# Mutating a minibinder against a DUF3828 domain-containing protein

The target is a DUF3828 domain-containing protein from Alphaproteobacteria.

Target sequence: MRIHALIITLAAAALAACSPPSTQKTEPPAEAGANRAIPDPAAVVSALYAPYIVADAQAPALADAAPWSAQMQADIAAMHTRTGDGDGPSLDFDPIIDAQDFQLSNILATTDAVVEGSHAVVRAQFNNIGEPQVVVYDLVWEDGRWKVDNIRTDEWDMRTIVTTPS

Starting binder: QEEELSEAFEDEEELIEFFANLFEIFIYYMQKEREEGEEDGEIDDEEALEKFRELLHEKFPPDYEDAIEQFYEIMKEKVLSSQ

Modelled complex:
Amino acid sequence: MRIHALIITLAAAALAACSPPSTQKTEPPAEAGANRAIPDPAAVVSALYAPYIVADAQAPALADAAPWSAQMQADIAAMHTRTGDGDGPSLDFDPIIDAQDFQLSNILATTDAVVEGSHAVVRAQFNNIGEPQVVVYDLVWEDGRWKVDNIRTDEWDMRTIVTTPS
Amino acid sequence: QEEELSEAFEDEEELIEFFANLFEIFIYYMQKEREEGEEDGEIDDEEALEKFRELLHEKFPPDYEDAIEQFYEIMKEKVLSSQ
């Protein structure tokens, strides 16, 4: 059931629990999918935007919004524990779209860097309600998967927000 | 009637590339899940594409139907030719 829900919510299902990407697109290790090419880190980030453009689009719950790295998953959980989830966690907007409301257009994700096959930087560009946005993703290769370790812009950094006590 | 496809993407070609990126992740995840569950065999690419096509129609608005089918035909040719 959990797996089907994740698959049905394309970005979360494709990324979160049952379906990680593999890494090392530029240097295939021995494990690089005997049967599948390792997905480009940009594909991982592109998938995060599917929930915003499907029928009945809704922003996913934060914990389900991306295949978070173990560290970011722990940071999110600690934030919720500190604040008692009803009263304004320190992160109070959707970092994937840098907003609370959405109407997305012109979505494009581009891999800016892959370092040692274990860290990638991906830039997402889009318009939201007519305004251009750029959101940068730090991905790490973890447990045979690209995981989202951080999201940032020129103005904020998700890990900083999530780990700072309110 | 001009469509709603261009609201999220500049043109249909970019939308098809978006679907291809999603499919790359979808098929990779399906294979990894089978391996972790110790099920036999590799996932059949054409079967995975059929399942993904159904998922796209289920999740995306009807305005996307033509783009989904165009994506499907393109990918089906690639799957069959990569024998």
């Amino acid at each position: 059931m959990r797996i089907h829900a994740l698959i049905i919510t394309l970005a979360a299902a494709a990324l979160a629990a049952c379906s990680p990407p593999s890494t090392q697109k530029t240097e295939p290790p021995a494990e690089a999918g005997a049967n599948r090419a390792i997905p480009d880190p940009a594909a991982v980030v592109s998938a995060l935007y599917a929930p915003y453009i499907v029928a009945d689009a809704q922003a996913p719950a934060l914990a389900d919004a991306a295949p978070w790295s173990a560290q970011m998953q722990a940071d999110i959980a600690a934030m919720h524990t500190r604040t008692g989830d009803g009263d304004g966690p320190s992160l109070d907007f959707d970092p994937i779209i840098d907003a609370q409301d959405f109407q997305l257009s012109n979505i494009l994700a581009t891999t800016d860097a892959v370092v040692e096959g274990s860290h990638a930087v991906v830039r997402a560009q889009f318009n939201n309600i007519g305004e251009p946005q750029v959101v940068v993703y730090d991905l790490v290769w973890e447990d045979g998967r690209w995981k989202v370790d951080n999201i940032r812009t020129d103005e904020w950094d998700m890990r900083t927000i999530v780990t700072t006590p309110s | 009637q001009e469509e709603e496809l261009s609201e999220a993407f500049e043109d249909e070609e970019e939308l098809i590339e978006f679907f291809a990126n999603l499919f790359e992740i979808f098929i990779y995840y399906m294979q990894k899940e089978r391996e972790e569950g110790e099920e036999d065999g590799e996932i059949d690419d054409e079967e995975a594409l059929e399942k993904f096509r159904e998922l796209l129609h289920e999740k995306f608005p009807p305005d996307y139907e033509d783009a989904i089918e165009q994506f499907y035909e393109i990918m089906k040719e690639k799957v069959l030719s990569s024998q």

Every structure and outcome here is a computed view of the interface, not a laboratory measurement.

## Glutamate 24 to methionine, phenylalanine 60 to glutamine

These mutations are predicted to leave the binder holding the target less tightly than the starting design, which is the first reference. There, binder Glu24 in helix 2 rests on target Pro39, and the binder's loop residue Phe60 lies against target Ile53 and Val54. The mutant has no reliable pose. Polar glutamine may suit those greasy side chains poorly, but either mutation could be responsible.

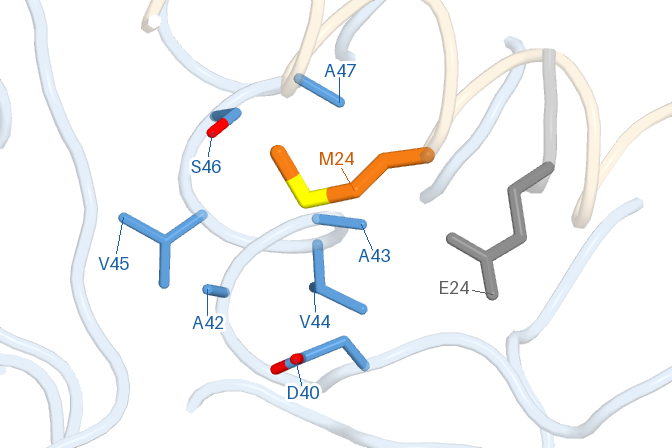
Glutamate 24 to methionine near target Asp40, Ala43 and Val44, overlaid on the reference pose, with the old side chain gray, the new one orange and target residues blue. The close-ups each come from a single predicted structure, whose polar contacts are dashed; the text counts only contacts that most of the models share.

## Phenylalanine 9 to methionine, phenylalanine 18 to tryptophan, leucine 55 to tryptophan

Relative to the reference, this mutant is expected to bind far worse. In the reference, binder Phe9 touches target Ile53, Phe18 in helix 2 covers target Ser46, Ala50 and Ile53, and Leu55 in helix 3 grazes target Leu10. No dependable complex emerges for the mutant. The bulky tryptophans may crowd the interface or the binder's core, though no mutation is isolated.

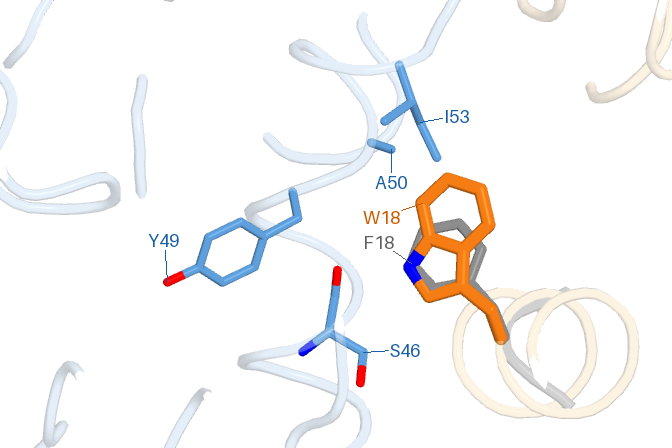
Phenylalanine 18 to tryptophan, overlaid on the reference pose beside target Ser46, Ala50 and Ile53.

## Isoleucine 27 to glutamate, tyrosine 29 to arginine

For this binder, the pair is predicted to hinder binding severely. In helix 2 of the reference, Ile27 leans on target Arg36 and Tyr29 just reaches target Ala14. The mutant cannot be placed with confidence. Replacing two largely nonpolar side chains with charged ones may disturb how the helix packs.

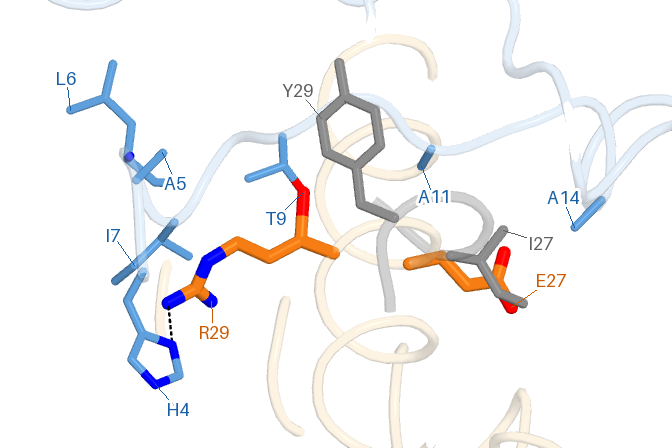
Tyrosine 29 to arginine and isoleucine 27 to glutamate, with target Leu6, Ile7, Ala11 and Ala14.

## Glutamine 31 to arginine, glutamate 42 to aspartate, proline 61 to valine

Predicted binding worsens with these mutations. In the reference, binder Gln31 meets target Arg36, while the binder's loop residues Glu42 and Pro61 touch target Asn35 and the Val54–Ala55 pair, respectively. The mutant's pose is uncertain. Binder Arg31 could repel the target's arginine, and losing proline could loosen its loop, but these effects cannot be separated.

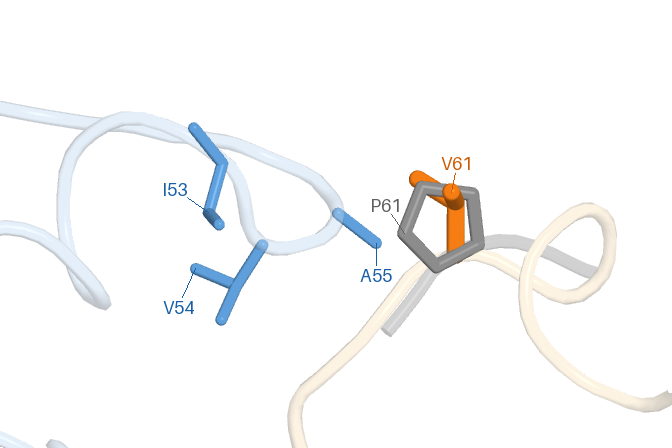
Proline 61 to valine, overlaid on the reference pose beside target Ile53, Val54 and Ala55.

## Glutamate 24 to isoleucine

This mutation is expected to have essentially no effect on affinity. Binder Glu24 rests on target Pro39, whereas Ile24 finds no lasting partner and the pose moves. That contact therefore seems dispensable here, which casts suspicion on Gln60 in the first mutant, although methionine need not behave like isoleucine. The starting design remains the reference.

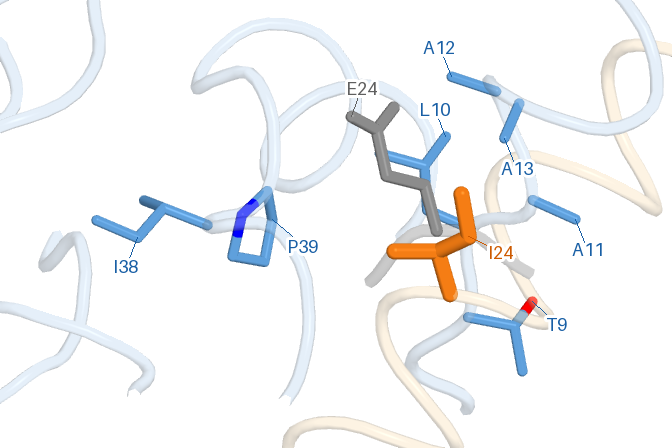
Glutamate 24 to isoleucine, with target Leu10, Ala13, Ile38 and Pro39.

## Alanine 8 to valine, glutamate 10 to aspartate, glutamate 24 to lysine

These mutations are predicted to weaken the binder's hold on the target. In the reference, binder Ala8 in helix 1 touches target Ile53 and forms backbone hydrogen bonds with target Asn106 and Ile107. Binder Glu10 brushes target Asn106, and Glu24 sits on target Pro39. The mutant yields no trustworthy pose. Valine's branching might distort helix 1, but the charge reversal at 24 or the shorter acid at 10 could also matter.

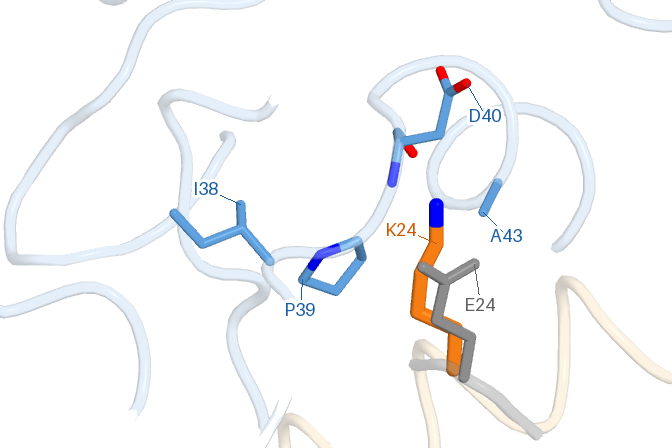
Glutamate 24 to lysine, overlaid on the reference pose near target Pro39, Asp40 and Ala43.

## Glutamate 10 to glycine, asparagine 21 to aspartate

Compared with the reference, this mutant is predicted to bind better. Binder Asn21 in helix 2 touches target Ala43, and Asp21 keeps that contact while also reaching target Ser46 and hydrogen bonding to it. A carboxylate is a good acceptor for a serine hydroxyl, which may explain the gain, though Gly10 could contribute too.

In the binder's loop, Gly10 gives up the glutamate's faint contact with target Asn106. The pose shifts, and binder Ala8 loses its backbone bonds to target Asn106 and Ile107. This mutant becomes the reference.

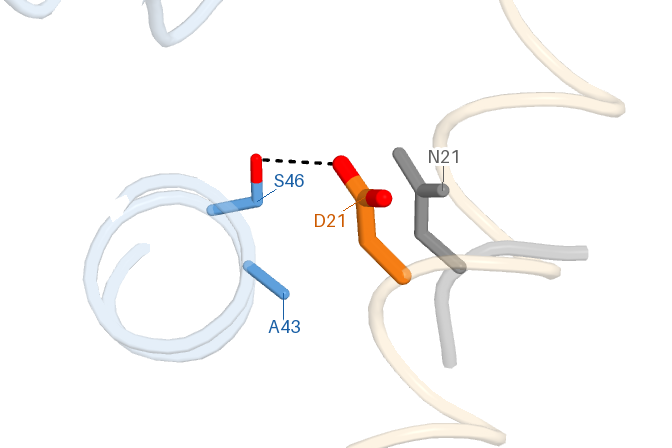
Asparagine 21 to aspartate, with target Ala43 and Ser46.

## Leucine 5 to alanine

The smaller side chain is predicted to help this binder bind. Neither leucine nor alanine at this helix 1 position touches the target consistently. The pose changes, and target Arg36 loses both its packing with binder Ile27 and its salt bridge with binder Asp45. The contacts do not explain the gain, but they suggest those Arg36 interactions are optional. Ala5 is carried forward.

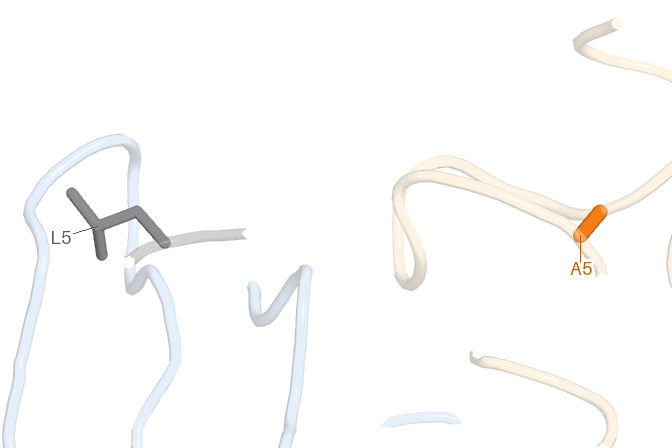
Leucine 5 to alanine, with the old binder overlaid on the new pose and no target residue close enough to draw.

## Phenylalanine 60 to tyrosine

Modelled binding worsens sharply with this mutation. Binder Phe60 lies on target Ile53 and Val54, while the tyrosine mutant has no credible pose. The only addition is a hydroxyl, which may lack room or a hydrogen-bonding partner. Together with the glutamine mutant, this suggests that position 60 needs a nonpolar side chain.

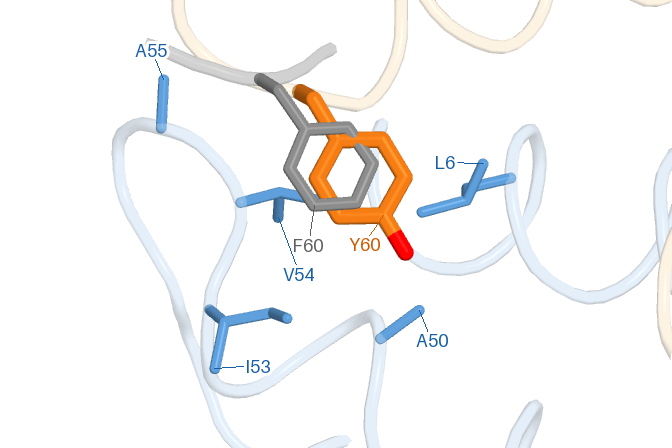
Phenylalanine 60 to tyrosine, overlaid on the reference pose near target Ile53, Val54 and Ala55.

## Aspartate 21 to serine, leucine 22 to phenylalanine

The expected effect on affinity is strongly detrimental. In the reference, binder Asp21 touches target Ala43 and bonds to Ser46, while binder Leu22 fits against target Leu10, Ser46 and Ala47. The mutant's placement is unresolved. Serine may be too short to keep the bond, or phenylalanine too large for the neighboring space.

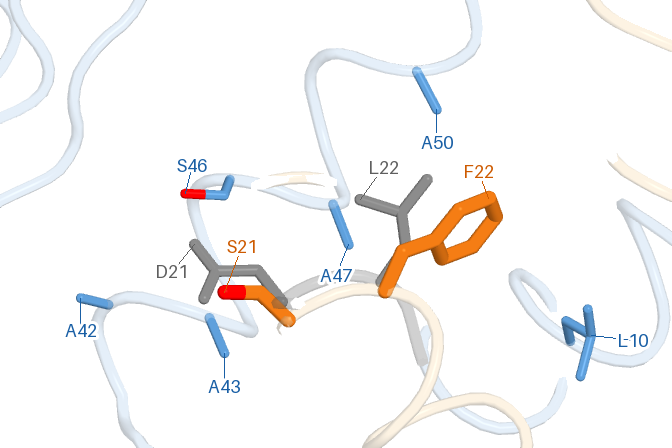
Leucine 22 to phenylalanine and aspartate 21 to serine, with target Leu10, Ala43, Ser46 and Ala47.

## Glutamate 35 to arginine

This mutation is predicted to leave the binder gripping the target much less tightly. Binder Glu35 in helix 2 has no regular partner, but Arg35 comes just within reach of target Arg36. The pose shifts, and binder Lys59 no longer rests on target Val54. Repulsion between the arginines is a plausible cause, although their contact is marginal.

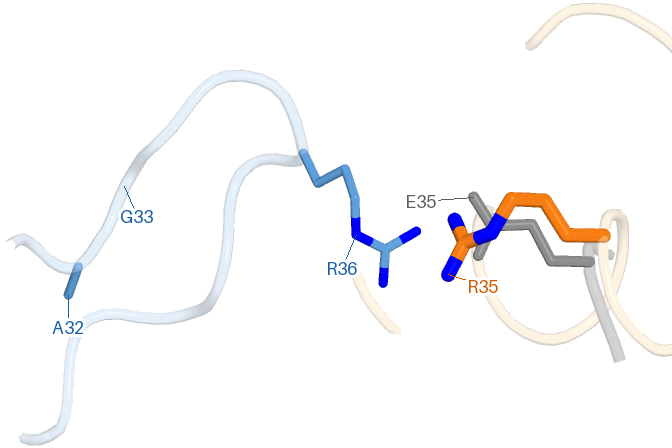
Glutamate 35 to arginine, with target Ala32, Gly33 and Arg36.

## Leucine 22 to isoleucine, tyrosine 28 to methionine, glutamate 36 to tyrosine

Against the reference, this mutant is expected to bind far worse. In the reference's helix 2, Leu22 meets target Leu10, Ser46 and Ala47, Tyr28 lies on target Pro39, and Glu36 has no persistent contact. No convincing complex is found for the mutant. Branching nearer the backbone at 22, loss of the ring against proline, or removal of an acid could each contribute.

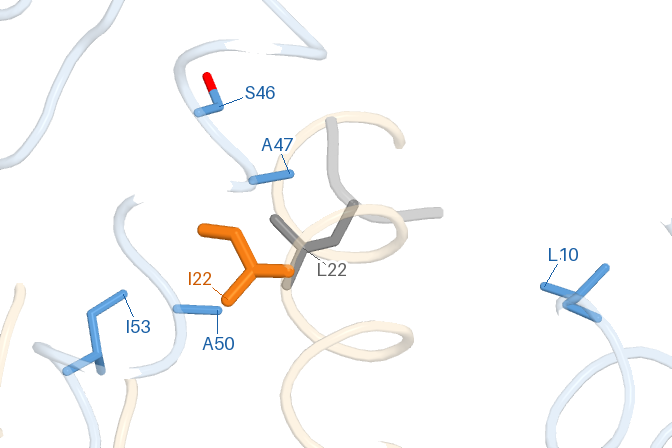
Leucine 22 to isoleucine, with target Leu10, Ser46, Ala47 and Ala50.

## Aspartate 21 to isoleucine

For this binder, isoleucine is predicted to be a major hindrance to binding. Binder Asp21 touches target Ala43 and hydrogen bonds to Ser46, whereas the mutant has no reliable pose. Isoleucine cannot make that bond, and its branching may fit poorly. This single mutation supports a compact polar residue here, and the earlier serine mutant hints that polarity alone may not suffice.

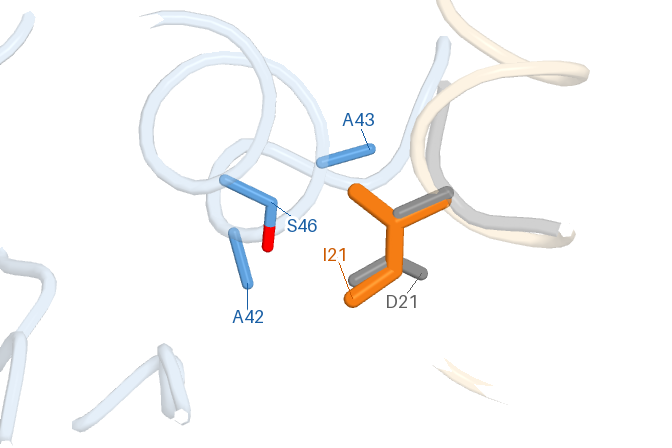
Aspartate 21 to isoleucine, overlaid on the reference pose beside target Ala42, Ala43 and Ser46.

## Phenylalanine 18 to valine, glutamate 42 to valine

Computed binding falls steeply with the two valines. Binder Phe18 spans target Ser46, Ala50 and Ile53, while the binder's loop residue Glu42 now has no stable contact. The mutant's pose is undetermined. Valine probably covers too little of the ring's footprint. The earlier tryptophan mutant also fits a need for the right size at 18, though neither isolates that position.

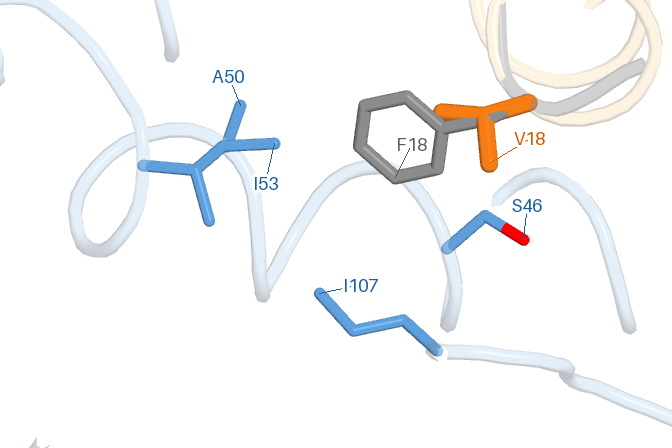
Phenylalanine 18 to valine, overlaid on the reference pose near target Ser46, Ala50 and Ile53.

## Lysine 32 to arginine

The predicted effect on affinity is severely detrimental. Binder Lys32 in helix 2 has no consistent target contact, yet the arginine mutant cannot be confidently positioned. The charge is unchanged, and the contacts offer no explanation.

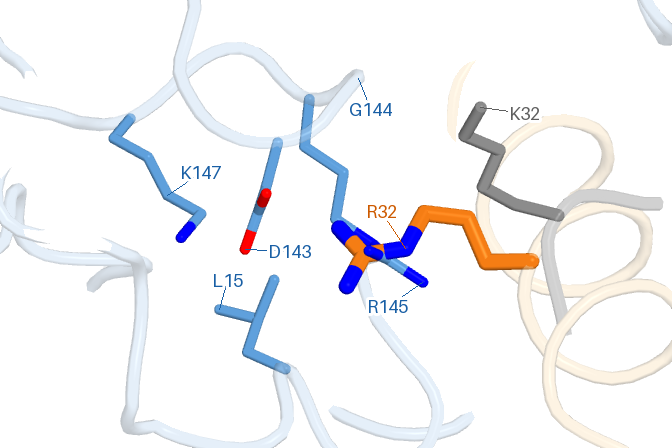
Lysine 32 to arginine, overlaid on the reference pose near target Asp143, Gly144 and Arg145.

## Isoleucine 16 to leucine

This mutation is expected to tighten the binder's hold on the target. Neither side chain at this helix 2 position makes a lasting target contact. The pose moves, and binder Leu55 leaves target Leu10. Leucine generally favors helices more than isoleucine does, so the benefit may arise within the binder, but the contacts do not account for it. Leu16 joins the reference.

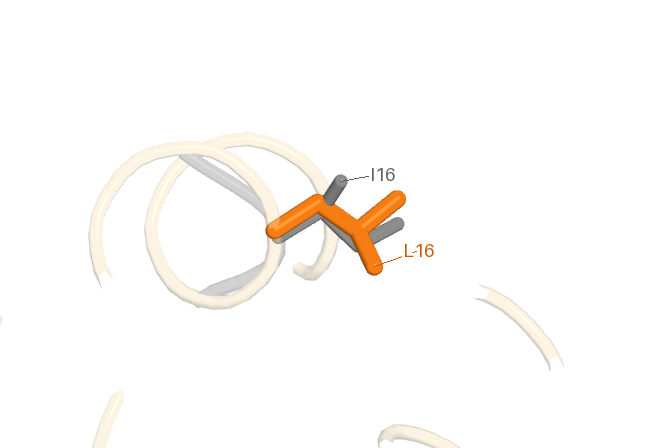
Isoleucine 16 to leucine, with no target residue near enough to draw.

## Alanine 8 to tyrosine, isoleucine 25 to valine, tyrosine 29 to aspartate

Relative to the reference, this mutant is predicted to bind better. Binder Ala8, by now bonded again to the backbone of target Asn106, gives way to a tyrosine that keeps the bond and adds packing on target Ile53. Binder Ile25 touches target Pro39, Ala43, Val44 and Ala47, while the smaller Val25 retains only Ala43 and Val44. At binder position 29, the tyrosine's hydrogen bond to target Arg145 becomes an aspartate salt bridge.

As the pose shifts, binder Tyr28 bonds to the backbone of target Gly144, and binder Lys32 and Glu36 engage target Arg145 through packing and a salt bridge, respectively. Binder Leu22 leaves target Ala50, and a like-charge approach between binder Glu24 and target Asp40 disappears. Better charge pairing plausibly helps, but no single mutation can take the credit. All three are carried forward.

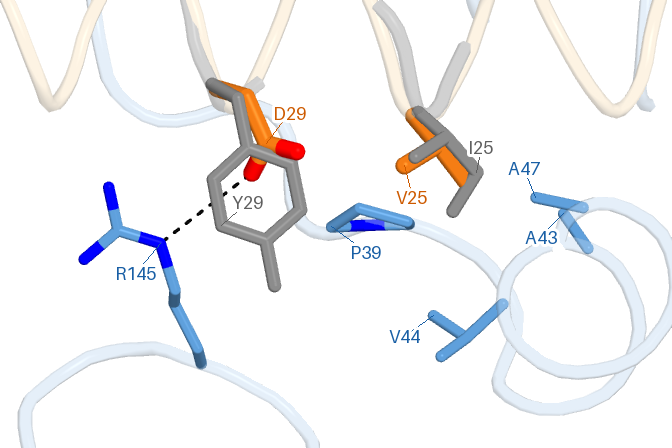
Isoleucine 25 to valine and tyrosine 29 to aspartate, with the old binder overlaid on the new pose beside target Ala43, Val44 and Arg145.

## Leucine 55 to valine

For this binder, the mutation is predicted to be about binding-neutral. Leu55 in helix 3 has no regular target contact, while Val55 touches target Leu10 in a shifted pose. That contact apparently adds little, and the reference keeps leucine.

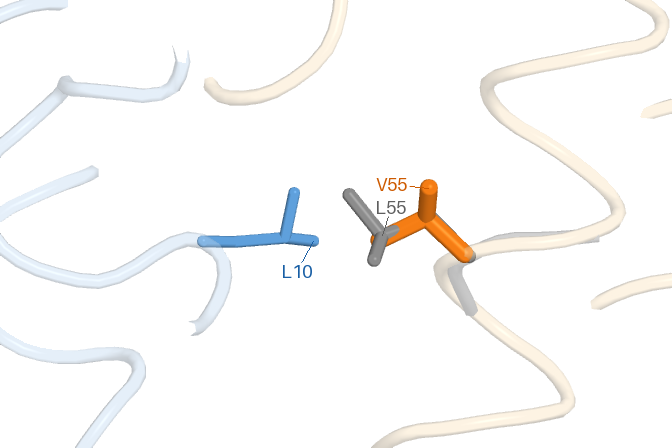
Leucine 55 to valine, with the old binder overlaid on the new pose beside target Leu10.

## The resulting design and what the target favors

The best design overall carries Ala5, Tyr8, Gly10, Leu16, Asp21, Val25 and Asp29. It has a confidently modelled interface and is predicted to bind far better than the start.

Final binder: QEEEASEYFGDEEELLEFFADLFEVFIYDMQKEREEGEEDGEIDDEEALEKFRELLHEKFPPDYEDAIEQFYEIMKEKVLSSQ

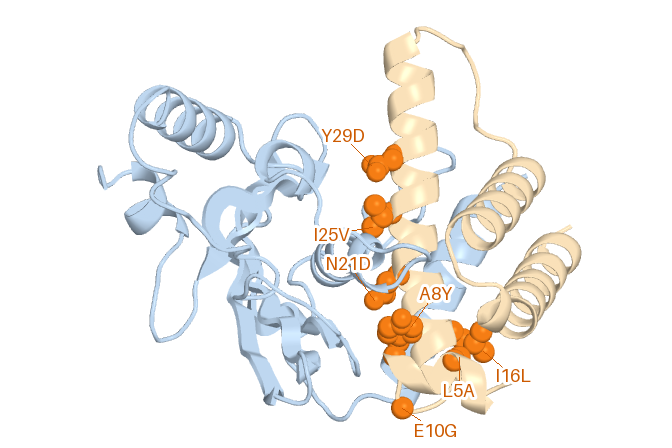
The final complex, with the target pale blue, the binder pale orange and side chains that differ from the start as orange spheres.

The predictions favor nonpolar cover along the target's helical surface. Binder Phe18 spans target Ser46, Ala50 and Ile53, with binder Leu22 on target Ala47 and binder Val25 on target Ala43 and Val44. Around target Ile53 to Ala55, the binder supplies the rings of Tyr8, Phe60 and Pro61, along with Lys59. Backbone hydrogen bonds join binder Tyr8 to target Asn106 and binder Lys59 to target Ala55.

They also favor well-placed acids: binder Asp21 for target Ser46, and binder Asp29 and Glu36 for target Arg145, where binder Lys32 also packs. Binder Tyr28 links target Ile38 and Pro39 to Gly144. Binder Glu24 touches target Pro39 and Ala43 and bonds to the Asp40 backbone, although it was replaceable in the starting design. Binder Ala5 and Leu16 are favored despite lacking steady target contacts.

The clearest things to avoid, by these predictions, are tyrosine at binder position 60, isoleucine at 21, and arginine at 32 or 35. Resizing Phe18 or reshaping Leu22 also looks risky, though that evidence comes only from combined mutations.